# Minibinder variants against CheW

An arginine on a strand of CheW, a coupling protein in bacterial chemotaxis, stands out at this site: it offers both a charged tip for a salt bridge and a long stem to pack against. The starting design, a 93-residue minibinder, uses both.

Target sequence: MGPDTKGDLFQSSHVMTLDKYLTFTLGEEEYGLEILKVREIIGLMEITHVPRMPEFVRGVINLRGKIIPVIDLRLKFGMRATDDTRETCIIVVDLEGTNMGVVVDRVSEVLDISPEEVEETPEFGTAVDTAFIMGMGKAGDRVVMLLDIGKVLTGEEMTALAGAQDDGSTGTRDESRSDNP

Starting binder: SYIAEEFARRIRAAKGRPYEELLALAKEMQEAYVMGRLSIREMARLLEYFEPVNPNVEMFLTPEDNLFFIMREGGRLRIRIFDAAEVKREALQ

Computed backbone of the complex, before any changes:
């Protein structure tokens, strides 16, 4: 134990013990997820359909040679998916060592939300299952629903997505769009 | 140290440069840190220096020494993480 501990590293907003959230929108609502779960934000790219998957599964993408499953949180939450726009993007998250892309309508910002600014989610009146919600964060005049992205998928759903990732194949007779330049 | 002073100079020279150049510099800083060429105190001071010089960039280290690089550019938010273990493997090649 020397003077080179993390305690020596930061005493301010660069603190490694972070109350930072990436905020994004799904429909008319603003959500946040822990920044430490985020690996990358990318623009929407060609998603290869994978047959016999739940409706919320958009398929897989090839991100620099890695096949990453992609889901649509709006469909997972029982919302109606809106059409993709220029602002539509994929948040690549790390779930227990496995990367997964989530399609969102728009990414907004990275915010500091302290534990004191997080309130418990009401028991009723929410469209989203409260098991997926860590709480409601306050950021100025805005309210952000803080997702526990690790609880959104069941173990069975994770296993199915892992199979789609490993398979790498989709409807082989698809005349799907090619992004081959 | 000499390496830390060199990085400080490079940070000043990179002011106003695009995402890719700032990202590459941040990766080199983290490589130097995880490979032991920068102490934790030197790395902390470089991070503290980087942000005022490049106010559209935010960086932090995780307890695992992974580096988050966050930059707002043209109204868009860009995020990249550098995994300490991966950076070490690449540096040893």
């Amino acid at each position: 134990m020397g003077p080179d501990t993390k305690g020596d590293l930061f005493q301010s907003s660069h603190v490694m013990t972070l109350d930072k959230y990436l905020t994004f929108t799904l429909g008319e609502e603003e959500y946040g997820l822990e920044i430490l779960k985020v690996r990358e934000i990318i623009g929407l790219m060609e998603i290869t359909h994978v047959p016999r998957m739940p409706e919320f599964v958009r398929g897989v993408i090839n991100l620099r040679g890695k096949i990453i499953p992609v889901i649509d949180l709006r469909l997972k939450f029982g919302m109606r998916a809106t059409d993709d726009t220029r602002e539509t993007c994929i948040i690549v998250v790390d779930l227990e060592g496995t990367n997964m892309g989530v399609v969102v309508d728009r990414v907004s910002e990275v915010l500091d939300i302290s534990p004191e600014e997080v309130e418990e989610t009401p028991e009723f009146g929410t469209a989203v299952d409260t098991a997926f919600i860590m709480g409601m964060g306050k950021a100025g005049d805005r309210v952000v629903m803080l997702l526990d992205i690790g609880k959104v998928l069941t173990g069975e759903e994770m296993t199915a997505l892992a199979g789609a990732q490993d398979d790498g194949s989709t409807g082989t007779r698809d005349e799907s769009r090619s992004d081959n330049p | 140290s000499y390496i830390a002073e060199e990085f400080a100079r490079r940070i000043r020279a990179a002011k106003g440069r695009p995402y890719e150049e700032l990202l590459a510099l941040a990766k080199e800083m983290q490589e130097a840190y995880v490979m032991g060429r920068l102490s934790i105190r030197e790395m902390a001071r470089l991070l503290e220096y980087f942000e005022p010089v490049n106010p559209n960039v935010e960086m932090f280290l995780t307890p695992e020494d992974n580096l988050f690089f966050i930059m707002r550019e043209g109204g868009r938010l860009r995020i990249r993480i550098f995994d300490a273990a991966e950076v070490k493997r690449e540096a040893l090649q």

All structures here are modelled, and the binding outcomes are predictions drawn from them, not measurements. Each candidate is made from the best design so far, the incumbent, and compared with it. Residues belong to the binder unless marked as the target's.

## Strand 3 and helix 3

Candidate 1 changes R to W at position 76, on strand 3, where the arginine grazes target R86. With this mutation, affinity will probably decrease. The complex cannot be modelled reliably, so no contacts explain the loss, and the starting design stays.

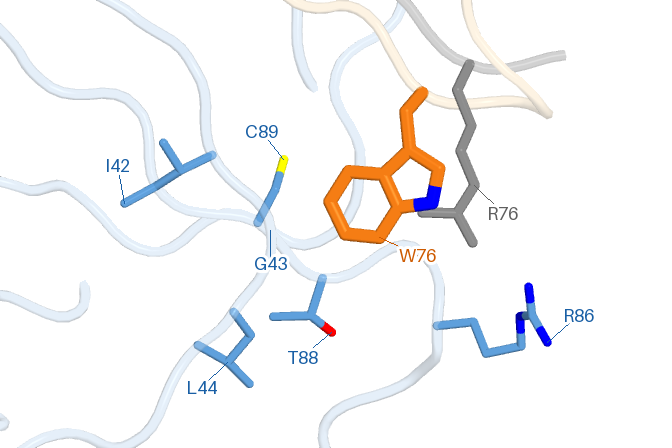
R to W at position 76 near target R86, T88 and C89, with the old side chain gray, the new one orange and target residues blue. The close-ups each come from a single predicted structure, whose polar contacts are dashed; the discussion ignores those that don't recur across predictions.

Candidate 2 changes I to R at position 40, on helix 3, where the isoleucine just reaches target L9. Basically, this leaves predicted binding where it was. The arginine lies against target F10, apparently to little benefit, and is not kept.

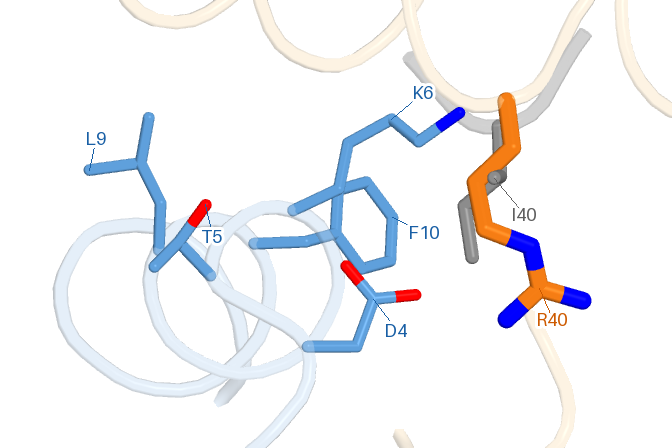
I to R at position 40, with target L9 and F10.

Candidate 3 combines E to Q at position 51, F to M at position 68 and L to N at position 77. E51 on helix 3 hydrogen-bonds to target H14, F68 on strand 2 covers target I35 and L36, and L77 on strand 3 meets target V107 and E109. Modelling the set suggests poorer binding, and it is dropped. No dependable placement emerges; weakened hydrophobic packing is a plausible cause, but no single mutation can be blamed.

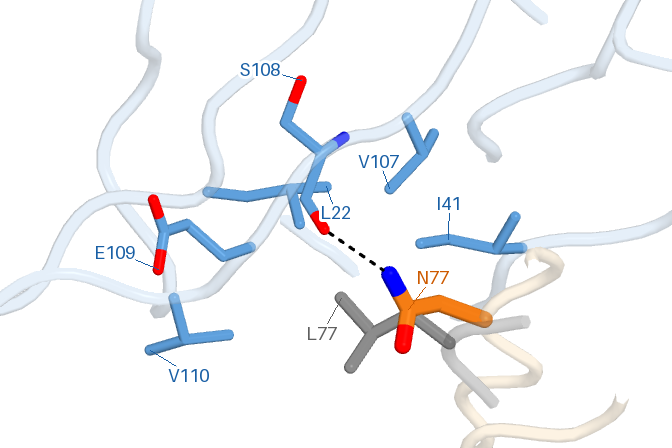
L to N at position 77, with target V107 and E109.

Candidate 4 changes I to K at position 40 and I to A at position 79. I40 brushes target L9, while I79 on strand 3 rests on target L22 and I41. For this variant, we'd expect binding to be far stronger than the incumbent's, and both mutations carry forward.

K40 meets target F10. A79 still touches target I41 and now forms a backbone hydrogen bond with it, while R80 gains contact with target R64. A smaller side chain may let strand 3 approach closely enough to pair with the target's strand. Since arginine at 40 reaches target F10 without benefit, alanine is the likelier contributor, though it is not tested alone.

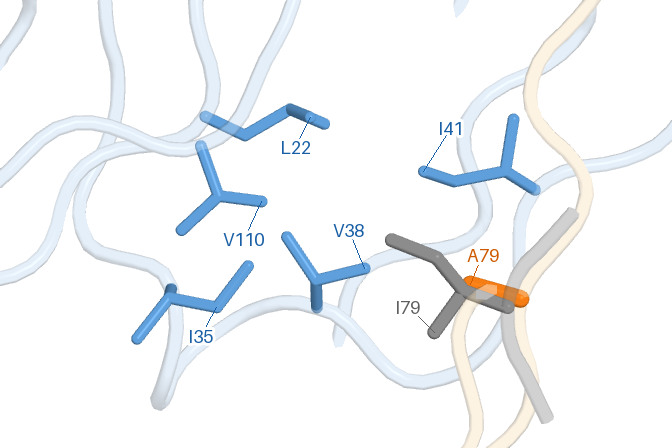
I to A at position 79, with target L22 and I41.

Candidate 5 changes Y to L at position 49, a helix 3 site with no lasting target contact. Incorporating it is predicted not to alter affinity. Leucine also stays clear of the target, which probably explains the indifference, and it is not retained.

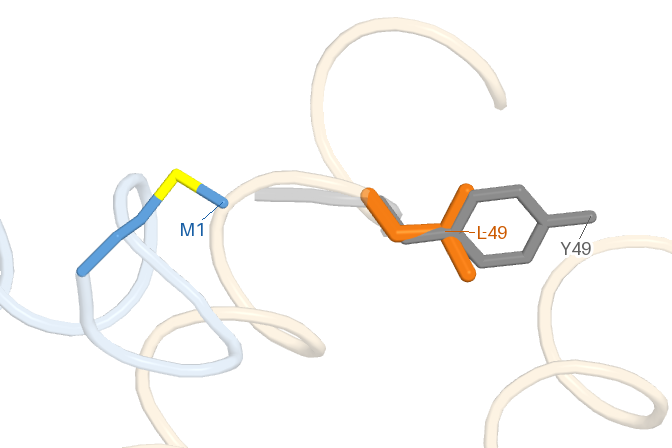
Y to L at position 49, with target M1.

Candidate 6 changes E to F at position 51, L to K at position 77 and R to M at position 78. In the incumbent, L77 sits against target V107, while E51 and R78 only skim target H14 and I41, respectively. The predicted effect on binding is unfavorable, so the incumbent stays.

The binder shifts, F51 finds no steady partner, M78 remains marginal, and K77 stretches along target V107 to E109. L61 loses its backbone hydrogen bond with target M16. That disruption may explain the decline, but it cannot be assigned to one mutation.

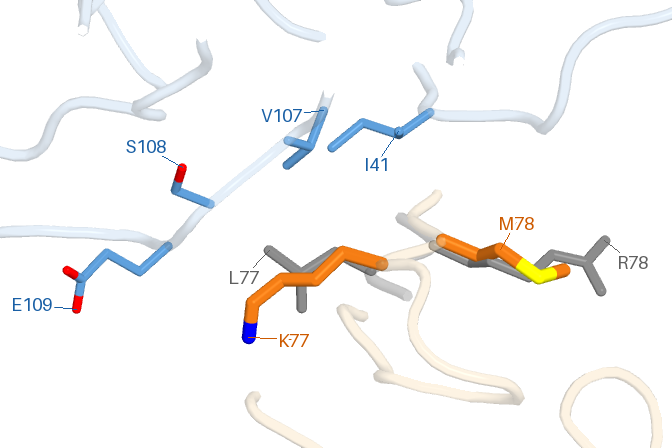
L to K at position 77 and R to M at position 78, with target I41 and V107 to E109.

## Around target R39 and H14

Candidate 7 changes I to R at position 81, on strand 3. The isoleucine leans on target R39 and pairs with it backbone to backbone. With arginine here, affinity will probably increase, and this candidate becomes the incumbent.

R81 keeps those contacts, adding a salt bridge to target D94 and a hydrogen bond to the backbone of target L36. The binder also shifts, bringing E58 into a salt bridge with target K20. Arginine's long stem can preserve packing while its tip reaches polar partners, which seems to outweigh the like charge of target R39.

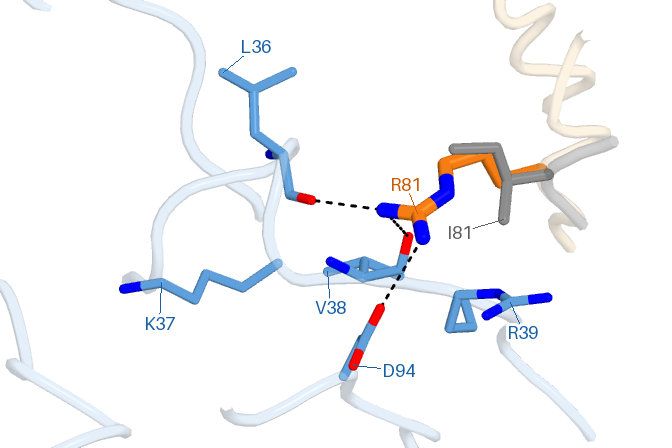
I to R at position 81, with target L36, R39 and D94.

Candidate 8 changes K to E at position 40, E to S at position 51 and Q to Y at position 93. K40 now contacts target L9, E51 hydrogen-bonds to target H14, and the terminal Q93 has no regular partner. Overall, the set moves predicted binding neither up nor down and is not kept. The binder shifts and none of the new side chains holds a contact, suggesting that the old contacts are dispensable.

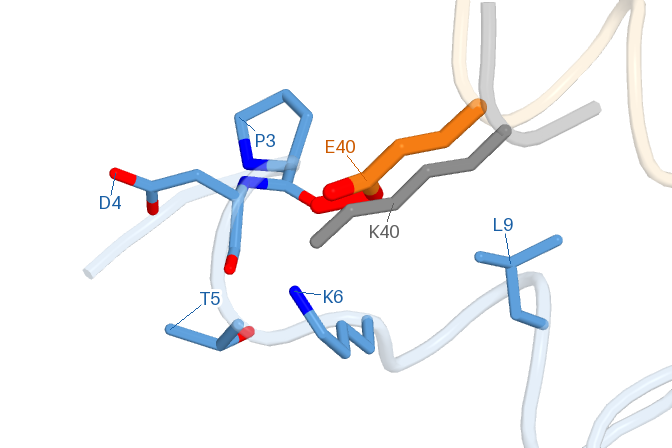
K to E at position 40, with target K6 and L9.

Candidate 9 changes I to L at position 70, R to Y at position 78 and R to D at position 80. I70 on strand 2 touches target V110, R78 grazes target I41, and R80 lies against target E40 and R64. Evaluating the model suggests far poorer binding, and the incumbent stands.

L70 has only slight contact with target V110, Y78 stays peripheral, and E58 loses its bridge to target K20. D80 puts a negative charge beside target E40. Repulsion there is a likely contributor, though looser packing may share the blame.

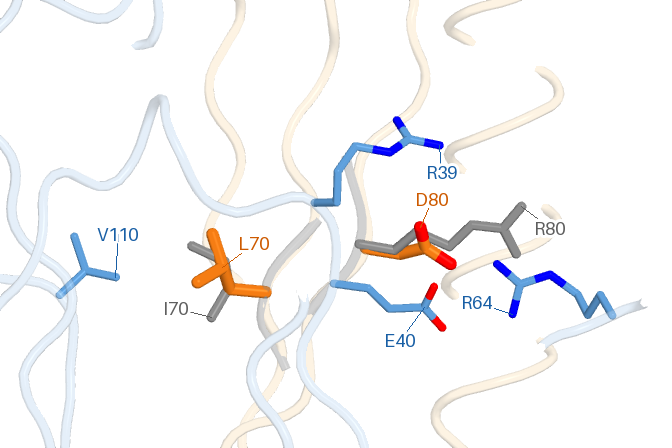
R to D at position 80 and I to L at position 70, with target E40, R64 and V110.

## Helix 3 and the target's N-terminal loop

Candidate 10 changes A to I at position 44, L to F at position 47 and P to E at position 52. A44 scarcely reaches target L9 and S12, L47 touches target H14 and hydrogen-bonds to it through its own backbone, and P52 has no stable contact. We'd expect this variant to bind more strongly than the incumbent, and all three mutations carry forward.

I44 settles against target V15 and F47 against target H14, while E52 remains uninvolved. Larger nonpolar side chains plausibly fill the space between helix and loop better, although their separate contributions are unresolved.

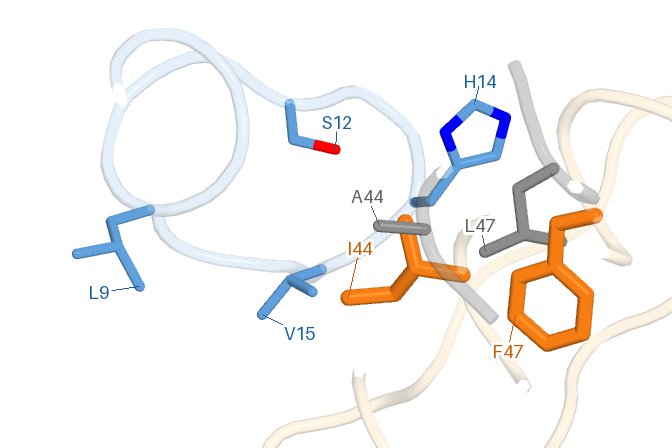
A to I at position 44 and L to F at position 47, with target H14 and V15.

Candidate 11 changes E to G at position 51, where the glutamate touches and hydrogen-bonds to target H14. Incorporating glycine is expected to leave affinity about the same, and E51 stays. Its contacts vanish in the variant, but the M59 backbone picks up a hydrogen bond to target H14, which may compensate.

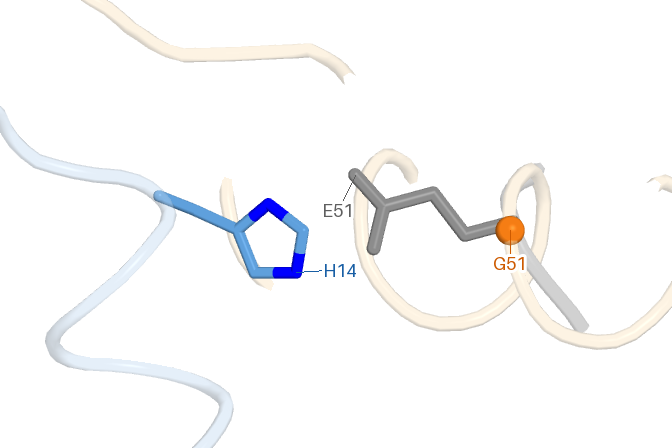
E to G at position 51, with target H14.

Candidate 12 changes F to K at position 47, E to D at position 48 and E to S at position 86. F47 and E48 both rest on target H14, and E86 on helix 4 forms a salt bridge with target R39. The computed effect on binding is unfavorable, and the set is discarded.

None of the replacements keeps a steady contact, the binder shifts, and I44 leaves target V15. The cost could come from loosening helix 3, losing the salt bridge, or both.

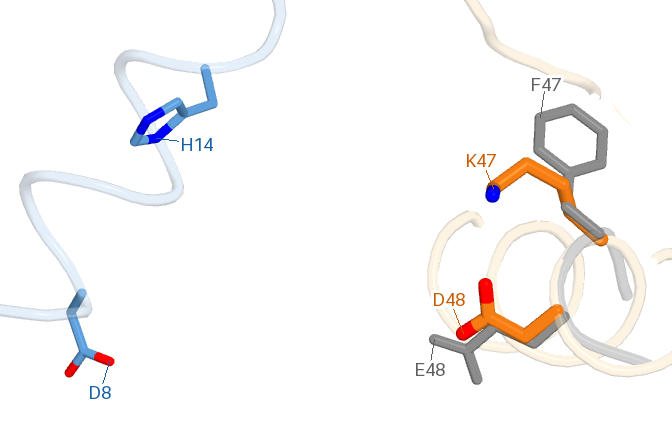
E to D at position 48 and F to K at position 47, with target D8 and H14.

## Along target I35 to I41

Candidate 13 changes A to T at position 79 and R to M at position 81. A79 pairs with target I41, while R81 pairs with target R39, bonds to the backbone of target L36 and V38, and bridges to target D94. With both mutations, affinity will probably fall sharply, so neither is kept.

Both new residues preserve the backbone pairing and packing, but methionine cannot replace arginine's polar contacts, and D83 loses its salt bridge to target R39. These losses probably matter. Threonine, branched like the original isoleucine, may also fit less easily.

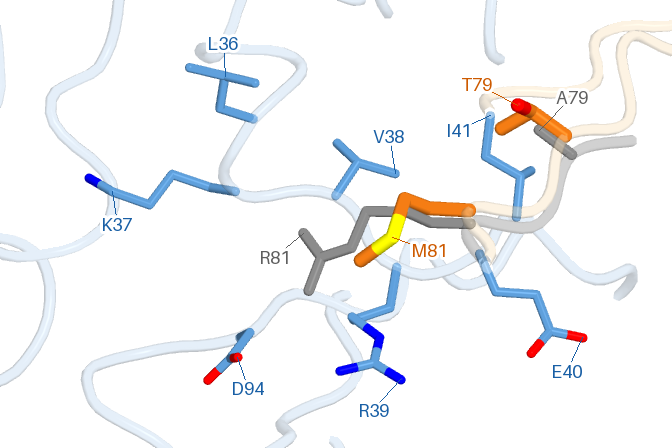
R to M at position 81 and A to T at position 79, with target R39, I41 and D94.

Candidate 14 changes F to Y at position 68 and R to W at position 78. F68 sits on target I35 and V38, and R78 lightly touches target I41. In essence, the pair leaves predicted binding unmoved, and the incumbent remains.

Y68 hydrogen-bonds to the backbone of target I35 and V38, and W78 spreads over target I41 to G43. However, R81 loses its bond to target V38, so gains and losses may cancel.

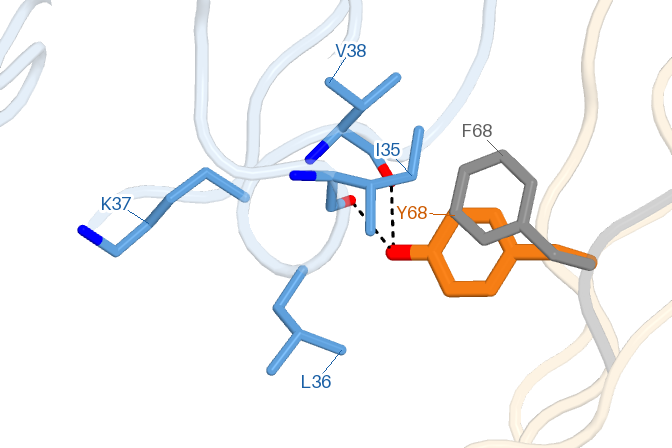
F to Y at position 68, with target I35 to V38.

Candidate 15 changes F to L at position 47, E to L at position 51 and R to E at position 80. F47 and E51 contact target H14, and R80 contacts target E40 and R64. The model suggests far poorer binding, and the set is rejected.

Both leucines still touch target H14. E80 gains a salt bridge with target R64 but sits beside the like charge of target E40. As with D80, an acid here accompanies a large loss, which points to repulsion, though neither acid is tested alone and removing the F47 ring may add to the cost.

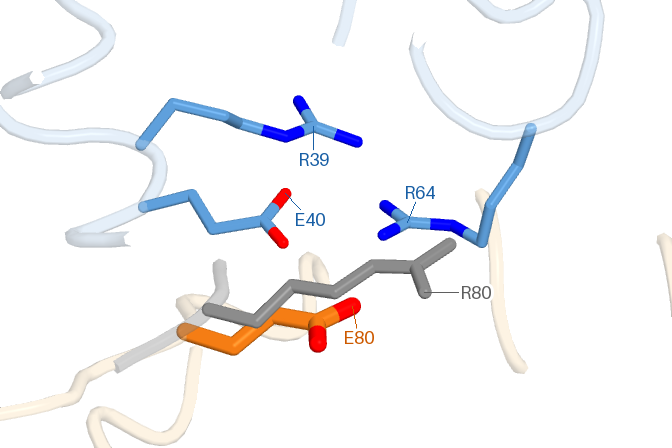
R to E at position 80, with target R39, E40 and R64.

## The whole interface

Candidate 10 is the best design overall, with a confidently modelled interface and far better predicted binding than the start. It carries K40, I44, F47, E52, A79 and R81.

Final binder: SYIAEEFARRIRAAKGRPYEELLALAKEMQEAYVMGRLSKREMIRLFEYFEEVNPNVEMFLTPEDNLFFIMREGGRLRARRFDAAEVKREALQ

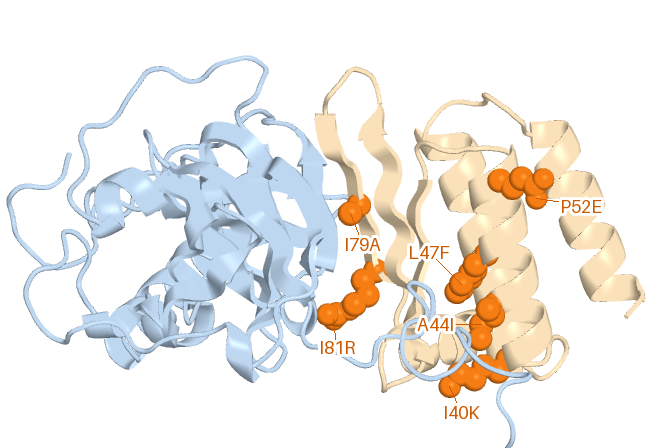
The final complex, with the target pale blue, the binder pale orange and side chains that differ from the start as orange spheres.

The predictions favor a binder whose strand 3 pairs with target R39 to I41, with a small residue at 79 and an arginine at 81 that reaches target D94 and the nearby backbone. R81 is the only gain isolated by a single mutation. Evidence from combinations favors keeping arginine at 80 beside target E40, acids at 83 and 86 for target R39, and nonpolar packing from 44 and 47 onto target V15 and H14. It also supports retaining leucine at 77 and an aromatic ring at 68.

Positions 40, 49 and 51 appear tolerant, and added contact from 78 brings no evident benefit. The predictions argue against tryptophan at 76 and, less directly, against acids at 80, polar residues at 77, branched side chains at 79 and nonpolar ones at 81.